# Side-chain changes in a nanobody against ribosomal RNA small subunit methyltransferase E

Target, the methyltransferase from Thermodesulfobacteriota: MYSVSTRSLMRRFFTPQITFTHSSADLPRDVAHHISTVLRLRTDDRIVLCDGRGGCAECRIDEISPKRCRVTRLRHWLEQETALPVTLIQGLPHSDKLDLILQKTTELGVQQVRPVRCQRCQYPIAPAKAARKLERWQKIVTEAARQSERSWLPEVAALCSFEEALQHCDADVKLVLWEQADQPLQRVLPEISPDRVAVVVGPEGGLAQEEVALAVEHGFVAVGLGPRILRTETAGMALMAILQYQYGDLNRIPREQIVSE

Starting binder, a nanobody: EVQLVESGGGLVQPGGSLRLSCAASGFTFSSYEMHWVRQAPGKGLEWIGRIGKSGNTDYAPSLKSLVTISRDNSKNTLYLQMNSLRAEDTATYYCVRGGRGYGDRILDHWGQGTTVTVSS

Here is the predicted structure of the unmutated complex.
């Protein structure tokens, strides 16, 4: 039997690698420093630790200093992702725009963002720098998830080619946003909610016709979004909002009552 | 009343395989995503994976090559196939009904569990 408690003022932290021995655990040093020095929490204060895959634990702080924090787990529960699973396949834009896309689509409930190299990308990333860029992108997503109180950590996938992303896409509704498309989004969205949606959005320069044709060969449907030209970051955020309103959790009243035992 | 009843647990040798079943009743099974979760003795809850209404699956990365989740909507039954079992796979395995949107954030429809012991 599982008992769940949510307190309006308890802070949440992602700590995916913590192992409890019976009910006790030591937090990573950087988390301990943040709790002690930045947030100034003290012994007997309560926090929520999340593993990034829905596992959540309400914990009491037993020992705290700038270098260590030991906690006792009081309760644990599992949360599910309430947002529609959406993969955003994003043509690699300028770094400032990608940061914004990552932050805001995380707030809107994205499950995965996959940056891809497209024909018209203007800001390529050297292979030697790819690993550091991925780490930075995941940090941006992790912070946005924490601030928006998500229990499931969205993923930034490794940068890959456009064709590779299409080949490895596993979704039951696949969309490619293209300004030259002759079908509106509403025409192609099913009435019954899909399990997973994948969406391609091009870089600043848009997608080449060859790229859209390739996406269609992989089961994507080309769609348009209104009569105006949208910047790439606008297109991704708008599409996320529409999908999460139609099928996800943006059309729902937030917060549920939880009885603690 | 929502009911989820797991079966198929028991003693199995290391390296063996096991298929767990979960019989569902009291709701429209085909309209819900379903989850498998386990808890080893003295450990926290570990999410194994989920299967959507259309059969799409997601798995915990550490288990992805070792488990397969499937469903048979005509029999209202969820399955977990486990291969290459190890001592650390000893746990109670739970069938869990997923929710529909934001109001079901907490997973609170659980079976009673079936115990798997991996031992010589």
């Amino acid at each position: 039997m599982y008992s769940v408690s949510t307190r309006s003022l308890m802070r949440r932290f992602f700590t995916p690698q913590i192992t409890f021995t019976h009910s006790s655990a030591d937090l990573p040093r950087d988390v301990a420093h943040h709790i002690s020095t930045v947030l100034r929490l003290r012994t007997d204060d309560r926090i929520v630790l999340c593993d990034g895959r829905g596992g959540c634990a309400e914990c009491r702080i037993d020992e705290i200093s700038p270098k260590r924090c030991r906690v006792t787990r009081l309760r644990h529960w599992l949360e599910q992702e309430t947002a529609l699973p959406v993969t955003l396949i994003q043509g690699l834009p300028h770094s400032d725009k990608l940061d914004l896309i990552l932050q805001k689509t995380t707030e809107l409930g994205v499950q995965q963002v996959r940056p891809v190299r497209c024909q018209r990308c203007q800001y390529p990333i050297a292979p030697a720098k790819a690993a550091r860029k991925l780490e930075r992108w995941q940090k941006i997503v992790t912070e946005a998830a924490r601030q928006s109180e998500r229990s499931w950590l969205p993923e930034v996938a490794a940068l890959c080619s456009f064709e590779e992303a299409l080949q490895h896409c596993d979704a039951d509704v696949k969309l490619v946003l293209w300004e030259q498309a002759d079908q509106p989004l509403q025409r192609v969205l099913p009435e019954i909610s899909p399990d997973r949606v994948a969406v391609v959005v091009g870089p600043e320069g848009g997608l080449a016709q060859e790229e859209v044709a390739l996406a269609v060969e992989h089961g994507f449907v080309a769609v348009g979004l209104g009569p105006r030209i949208l910047r790439t970051e606008t297109a991704g955020m708008a599409l996320m909002a529409i999908l999460q309103y139609q099928y996800g959790d943006l059309n729902r009243i937030p917060r549920e009552q939880i009885v603690s035992e | 009343e929502v009911q989820l009843v797991e079966s198929g647990g028991g003693l199995v040798q290391p390296g063996g395989s096991l298929r767990l079943s979960c019989a569902a009743s009291g709701f429209t099974f085909s309209s819900y995503e379903m989850h498998w979760v386990r808890q080893a003795p003295g450990k926290g809850l570990e999410w194994i994976g989920r299967i959507g209404k259309s059969g799409n699956t997601d798995y915990a990365p550490s288990l992805k090559s070792l488990v397969t989740i499937s469903r048979d909507n005509s029999k209202n039954t969820l399955y977990l196939q486990m291969n290459s079992l190890r001592a650390e796979d000893t746990a109670t395995y739970y069938c869990v009904r997923g929710g529909r949107g934001y109001g079901d954030r907490i997973l609170d429809h659980w079976g009673q569990g079936t115990t798997v012991t991996v031992s010589s």

The binder's CDR3 loop lay along target residues Leu78 to Thr82, while its framework residues Val37 and Trp110 also rested against Leu78. Its CDR2 loop faced a charged target patch formed by Asp172, Asp195 and Arg196.

Every structure and effect here was computed, and none was confirmed by experiment. Residues are numbered sequentially along each chain, without an antibody numbering scheme. Each mutant was compared with the working design, meaning the best one up to that point.

## Arg105 to Ile

The model indicated that changing Arg105 to Ile greatly weakened the interface. This CDR3 arginine had formed a salt bridge with target Glu79 and hydrogen bonds to the target backbone at Gln80 and Glu149. The mutant could not be placed reliably, perhaps because a branched hydrocarbon cannot replace the side chain's polar contacts.

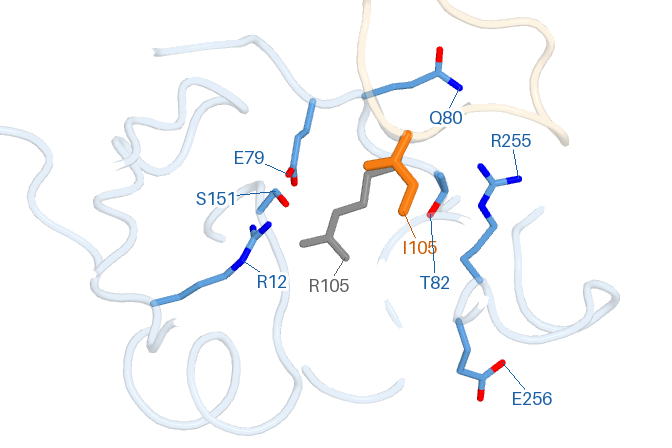
Binder Arg105 (gray) changed to Ile (orange), with target residues in blue, including Arg12, Glu79 and Gln80. Dashes in these pictures mark polar contacts in a single prediction; some don't hold up in repeat predictions, and the text doesn't count them.

## Arg105 to Lys

When Arg105 was changed to Lys, the predicted complex was tighter, and this mutant became the working design. Lysine kept the salt bridge to target Glu79 and the backbone bond to Gln80, but lost the bond to Glu149. Binder Arg100 settled against target Thr82, while binder Lys53 lost its salt bridge to target Asp195. These exchanges did not clearly explain the gain.

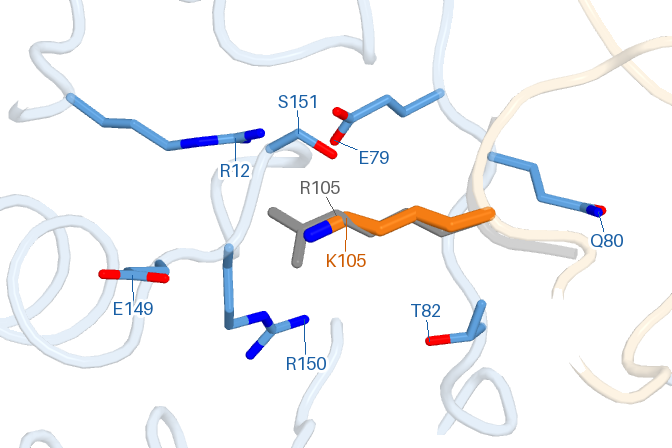
Binder Arg105 to Lys, with target Glu79, Gln80, Thr82 and Glu149.

## Gly101 to Thr

Next to the working design, the Gly101 to Thr mutant was predicted to bind worse. The backbone of this CDR3 glycine had hydrogen-bonded to target Arg252, which threonine only grazed. Glycine allows backbone shapes that branched residues resist, and the loop may have needed one.

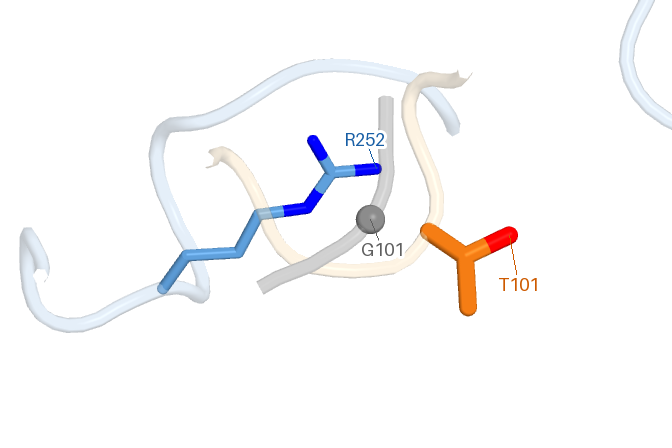
Binder Gly101 to Thr, with target Arg252.

## Asp58 to Leu

With Asp58 changed to Leu, contact with the target was expected to weaken sharply. The CDR2 aspartate had formed a salt bridge with target Arg196, and the mutant had no dependable binding arrangement. Leucine is similarly shaped but uncharged, which suggested that the charge mattered.

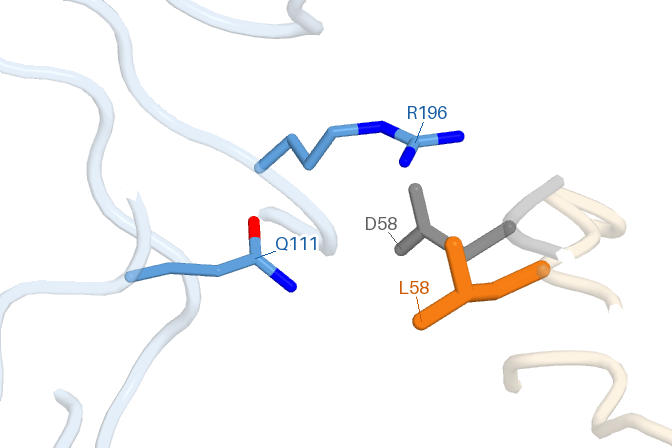
Binder Asp58 to Leu, with target Gln111 and Arg196.

## Leu107 to Asn

In the model, Leu107 to Asn severely weakened the interface. This CDR3 leucine had nestled against target Leu78 and Gln80 and shared a backbone hydrogen bond with Leu78. The mutant's position on the target was uncertain. A polar amide probably suited this hydrophobic contact poorly.

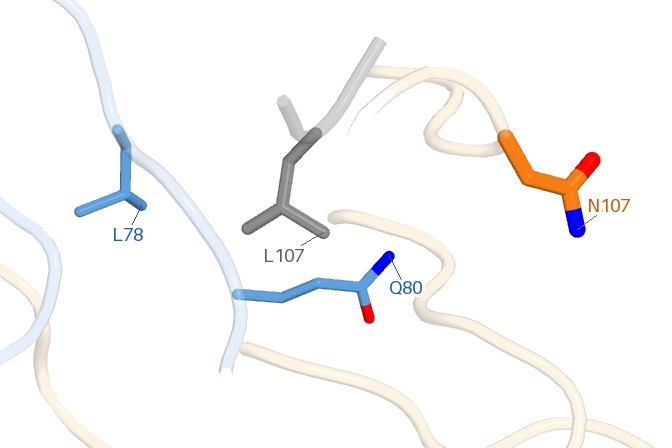
Binder Leu107 to Asn, overlaid on the earlier design's pose, with target Leu78 and Gln80.

## Gly98 to Ile

When Gly98 was changed to Ile, the modelled complex was far weaker. This CDR3 glycine had only brushed target Gln80, yet the mutant yielded no trustworthy placement. Direct contacts did not explain this, though isoleucine may have crowded or distorted the loop.

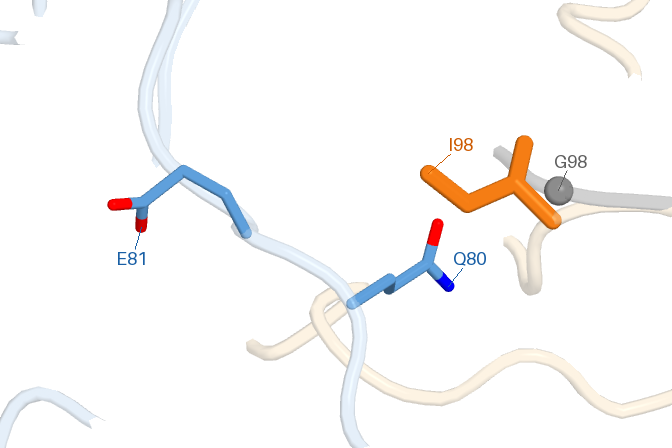
Binder Gly98 to Ile, overlaid on the earlier design's pose, with target Gln80 and Glu81.

## Asn56 to Phe and Arg100 to Glu

Compared with the working design, the mutant combining Asn56 to Phe and Arg100 to Glu was predicted to bind better, and both changes were kept. In CDR2, asparagine had hydrogen-bonded to target Asp170 and leaned on Asp195. The broader phenylalanine covered both, along with target Ala171 and Asp172. In CDR3, arginine had lain against target Thr82 and Pro85 and bonded through its backbone to Arg252, whereas glutamate merely skimmed Arg252.

The binder shifted, restoring its Lys53 salt bridge to target Asp195. Its Ile106 left target Trp77, and its Leu107 lost the backbone bond to target Leu78. Because the changes came together, neither could be credited alone.

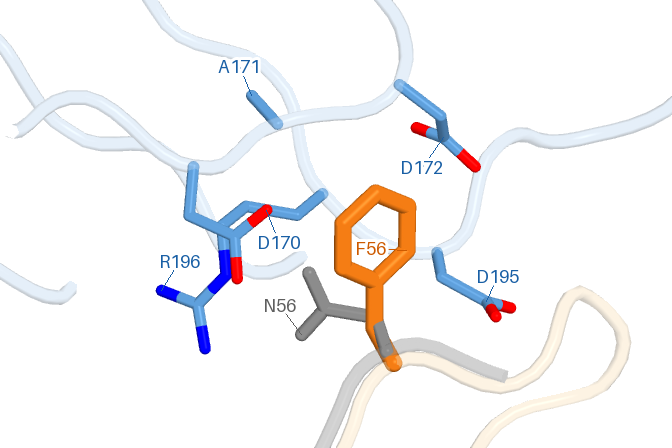
Binder Asn56 to Phe, with target Asp170, Ala171, Asp172 and Asp195.

## Arg50 to Asp

With Arg50 changed to Asp, the hold on the target was expected to weaken. This CDR2 arginine sat near the likewise positive target Arg196, so reversing its charge might have seemed helpful. However, aspartate found no consistent partner. Although binder Ser54 and Thr57 gained contacts, binder Val37 parted from target Leu78 and binder Lys53 lost its salt bridge. Arginine may have supported the surrounding geometry.

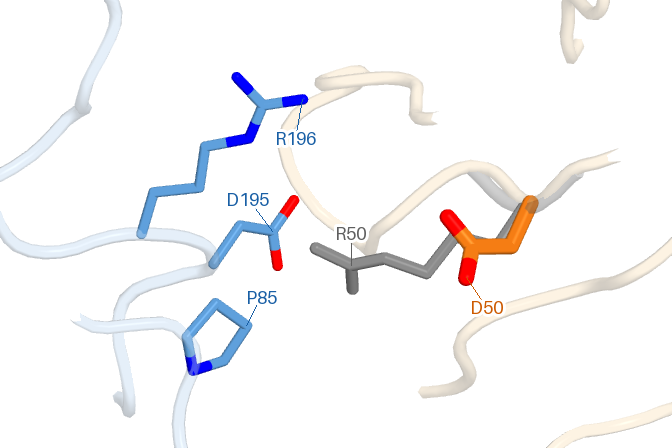
Binder Arg50 to Asp, with target Pro85, Asp195 and Arg196.

## Glu100 to Trp

According to the model, Glu100 to Trp weakened the interface. Glutamate had scarcely reached target Arg252, and the much larger tryptophan made only glancing contact with it and with target Gln80 and Thr82. Binder Tyr102, Ile106 and Leu107 actually gained contacts, leaving the decline unexplained.

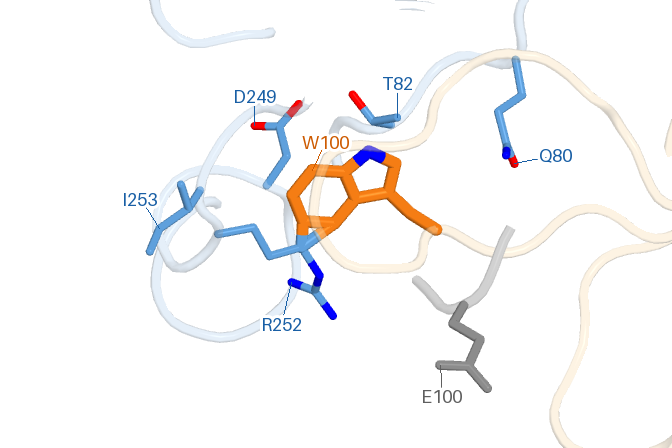
Binder Glu100 to Trp, with the old binder overlaid on the new pose, beside target Gln80, Thr82 and Arg252.

## Gly55 to Lys

When Gly55 was changed to Lys, the predicted complex was about as tight as before, so glycine stayed. At this CDR2 position, a faint contact with target Asp195 became a hydrogen bond from the binder backbone. Binder Ser54 and Tyr102 gained packing, but Asp195 lost its salt bridge to binder Lys53 and a hydrogen bond to Ser54. Gains and losses may have cancelled.

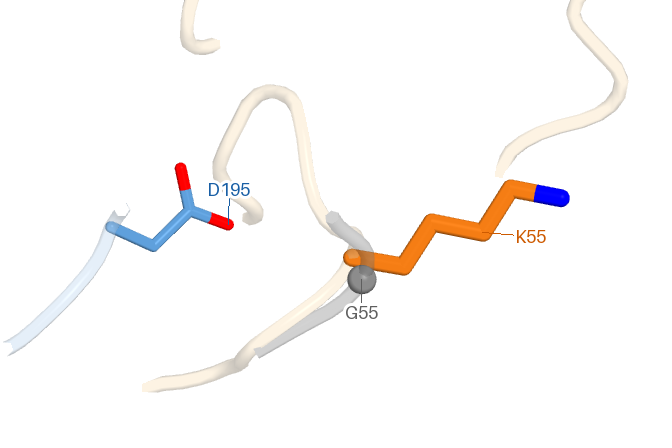
Binder Gly55 to Lys, with target Asp195.

## Lys105 to Asp

Relative to the working design, the Lys105 to Asp mutant had poorer predicted binding. Lysine had paired with target Glu79, bonded to the Gln80 backbone and rested on Thr82. Aspartate made only marginal contacts. Its short, negative side chain was probably a poor partner for the target's glutamate.

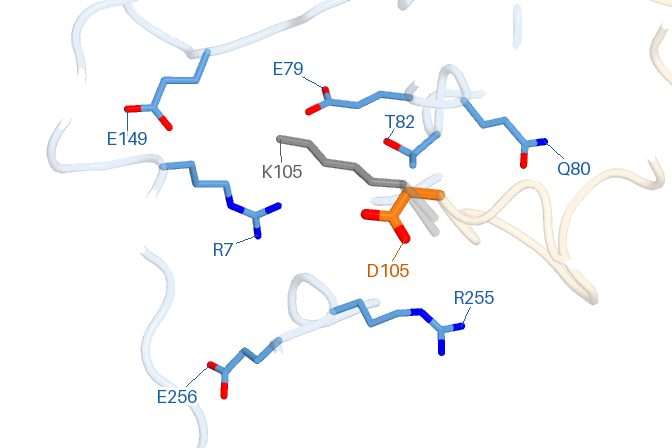
Binder Lys105 to Asp, with target Arg7, Glu79, Gln80, Thr82 and Arg255.

## Arg50 to Phe

With Arg50 changed to Phe, contact with the target was expected to become much weaker. The change removed the positive charge near target Arg196, but no reliable complex emerged. As both an acid and an aromatic ring fared worse here, arginine probably had a role that its target contacts did not reveal.

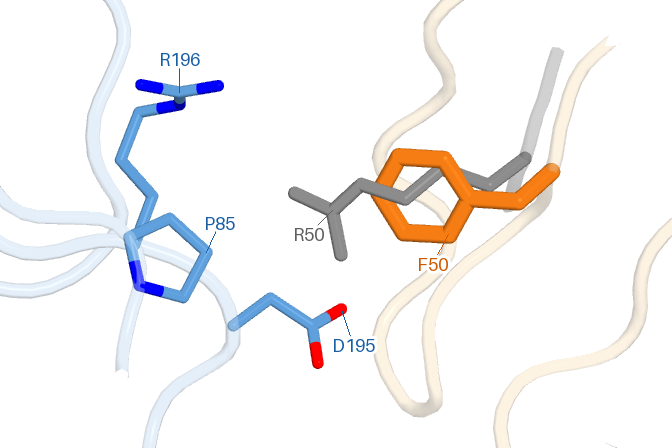
Binder Arg50 to Phe, with target Pro85, Asp195 and Arg196.

## Ser54 to Lys

The model indicated that Ser54 to Lys strengthened the interface, and the change joined the working design. This CDR2 serine had hydrogen-bonded to target Asp172 and Asp195. Lysine formed a salt bridge with Asp172 and lay against Asp195 while keeping its backbone bond there. Asp195 also gained a bond to the backbone of binder Phe56, though it lost the salt bridge to binder Lys53. A long, positive side chain plausibly suited these acidic loops.

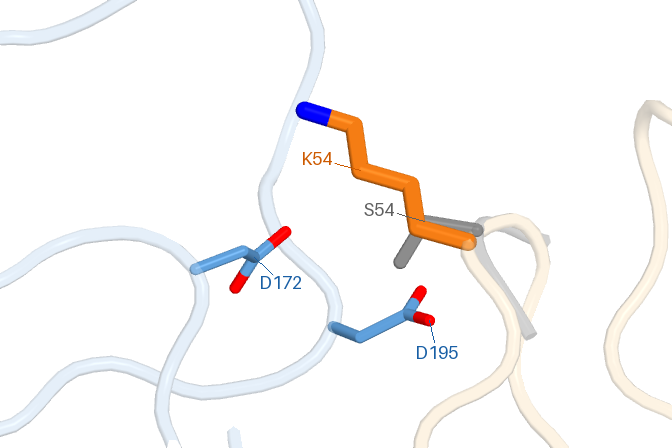
Binder Ser54 to Lys, with target Asp172 and Asp195.

## Lys105 to Arg

Next to the working design, the Lys105 to Arg mutant was predicted to bind about equally well, so lysine stayed. Both residues formed the salt bridge with target Glu79 and the backbone bond with Gln80. Arginine traded packing against target Thr82 for hydrogen bonds to Glu149 and Gln257. Lysine's earlier advantage apparently depended on the rest of the binder.

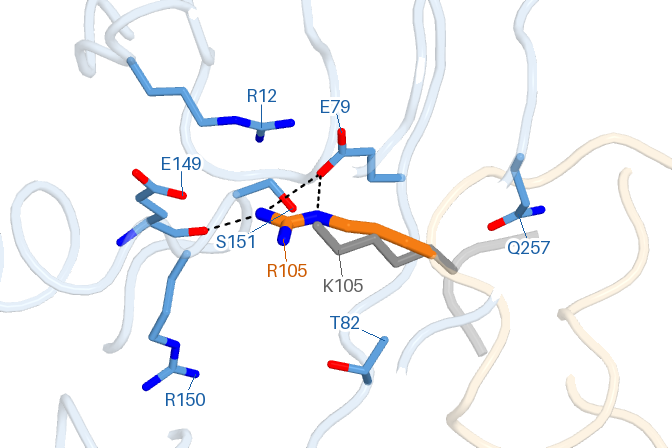
Binder Lys105 to Arg, with target Glu79, Thr82, Glu149 and Gln257.

## Glu100 to Asp

With Glu100 changed to Asp, contact with the target was expected to strengthen, and the change was kept. Glutamate had lacked a stable partner, and the shorter aspartate only brushed target Ile192.

The binder moved, however. Its Leu45 met target Leu78, and its Lys53 bonded to the backbone of target Ser193 and paired again with Asp195. Binder Lys105 was no longer near the positive target Arg12, while binder Gly99 and Asp104 lost backbone bonds to target Gln80. The benefit probably arose indirectly, through this repositioning.

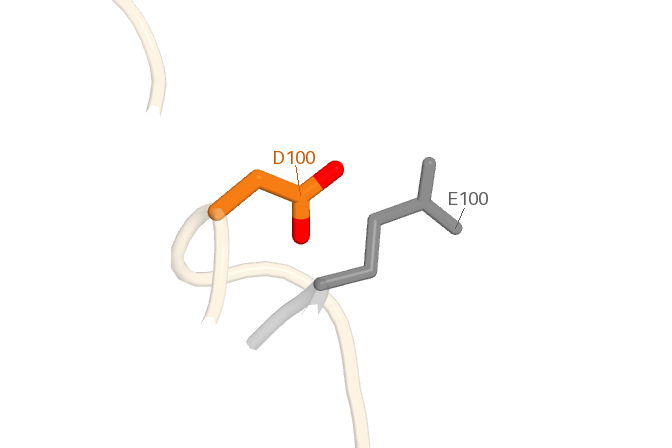
Binder Glu100 to Asp, with the old binder overlaid on the new pose and no target residue near enough to draw.

## The best design of the series

The highest-ranked design carried Ser54 to Lys, Asn56 to Phe, Arg100 to Asp and Arg105 to Lys. Its predicted binding was far better than that of the start, and its interface was modelled with confidence.

Final binder: EVQLVESGGGLVQPGGSLRLSCAASGFTFSSYEMHWVRQAPGKGLEWIGRIGKKGFTDYAPSLKSLVTISRDNSKNTLYLQMNSLRAEDTATYYCVRGGDGYGDKILDHWGQGTTVTVSS

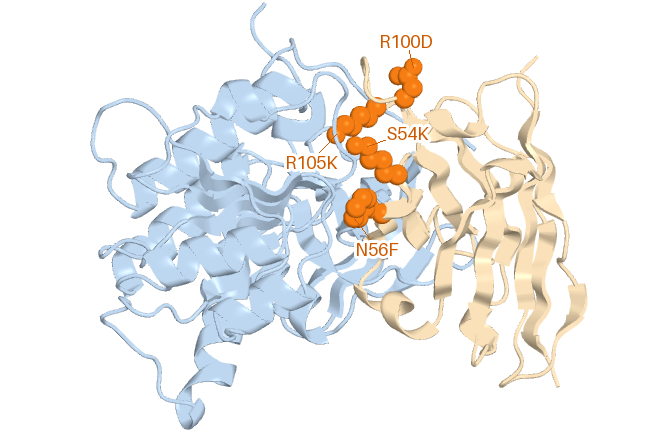
The final complex, with the target pale blue, the binder pale orange and side chains that differ from the start as orange spheres.

## What the predictions favored

At the target's charged patch, the predictions favored binder Lys54 against Asp172 and binder Asp58 against Arg196. Binder Phe56 spread over the adjoining loops, although its contribution was never isolated.

Along target Leu78 to Thr82, they favored a hydrophobic binder Leu107 and a long, positive side chain at binder position 105. That side chain paired with target Glu79 in earlier designs, but in the final complex it lay on Thr82 and bonded to the backbone of Ala83. The backbone of binder residues 105 to 107 then held target Gln80, while the unchanged framework residues Val37, Leu45 and Trp110 surrounded target Leu78.

Elsewhere in the binder, they favored a short acid at position 100 and keeping Arg50, Gly98 and Gly101. They argued against branched residues at those glycines, tryptophan at 100, a polar amide at 107, removing the charge at 58 or 105, and replacing Arg50 merely because a like charge lay nearby.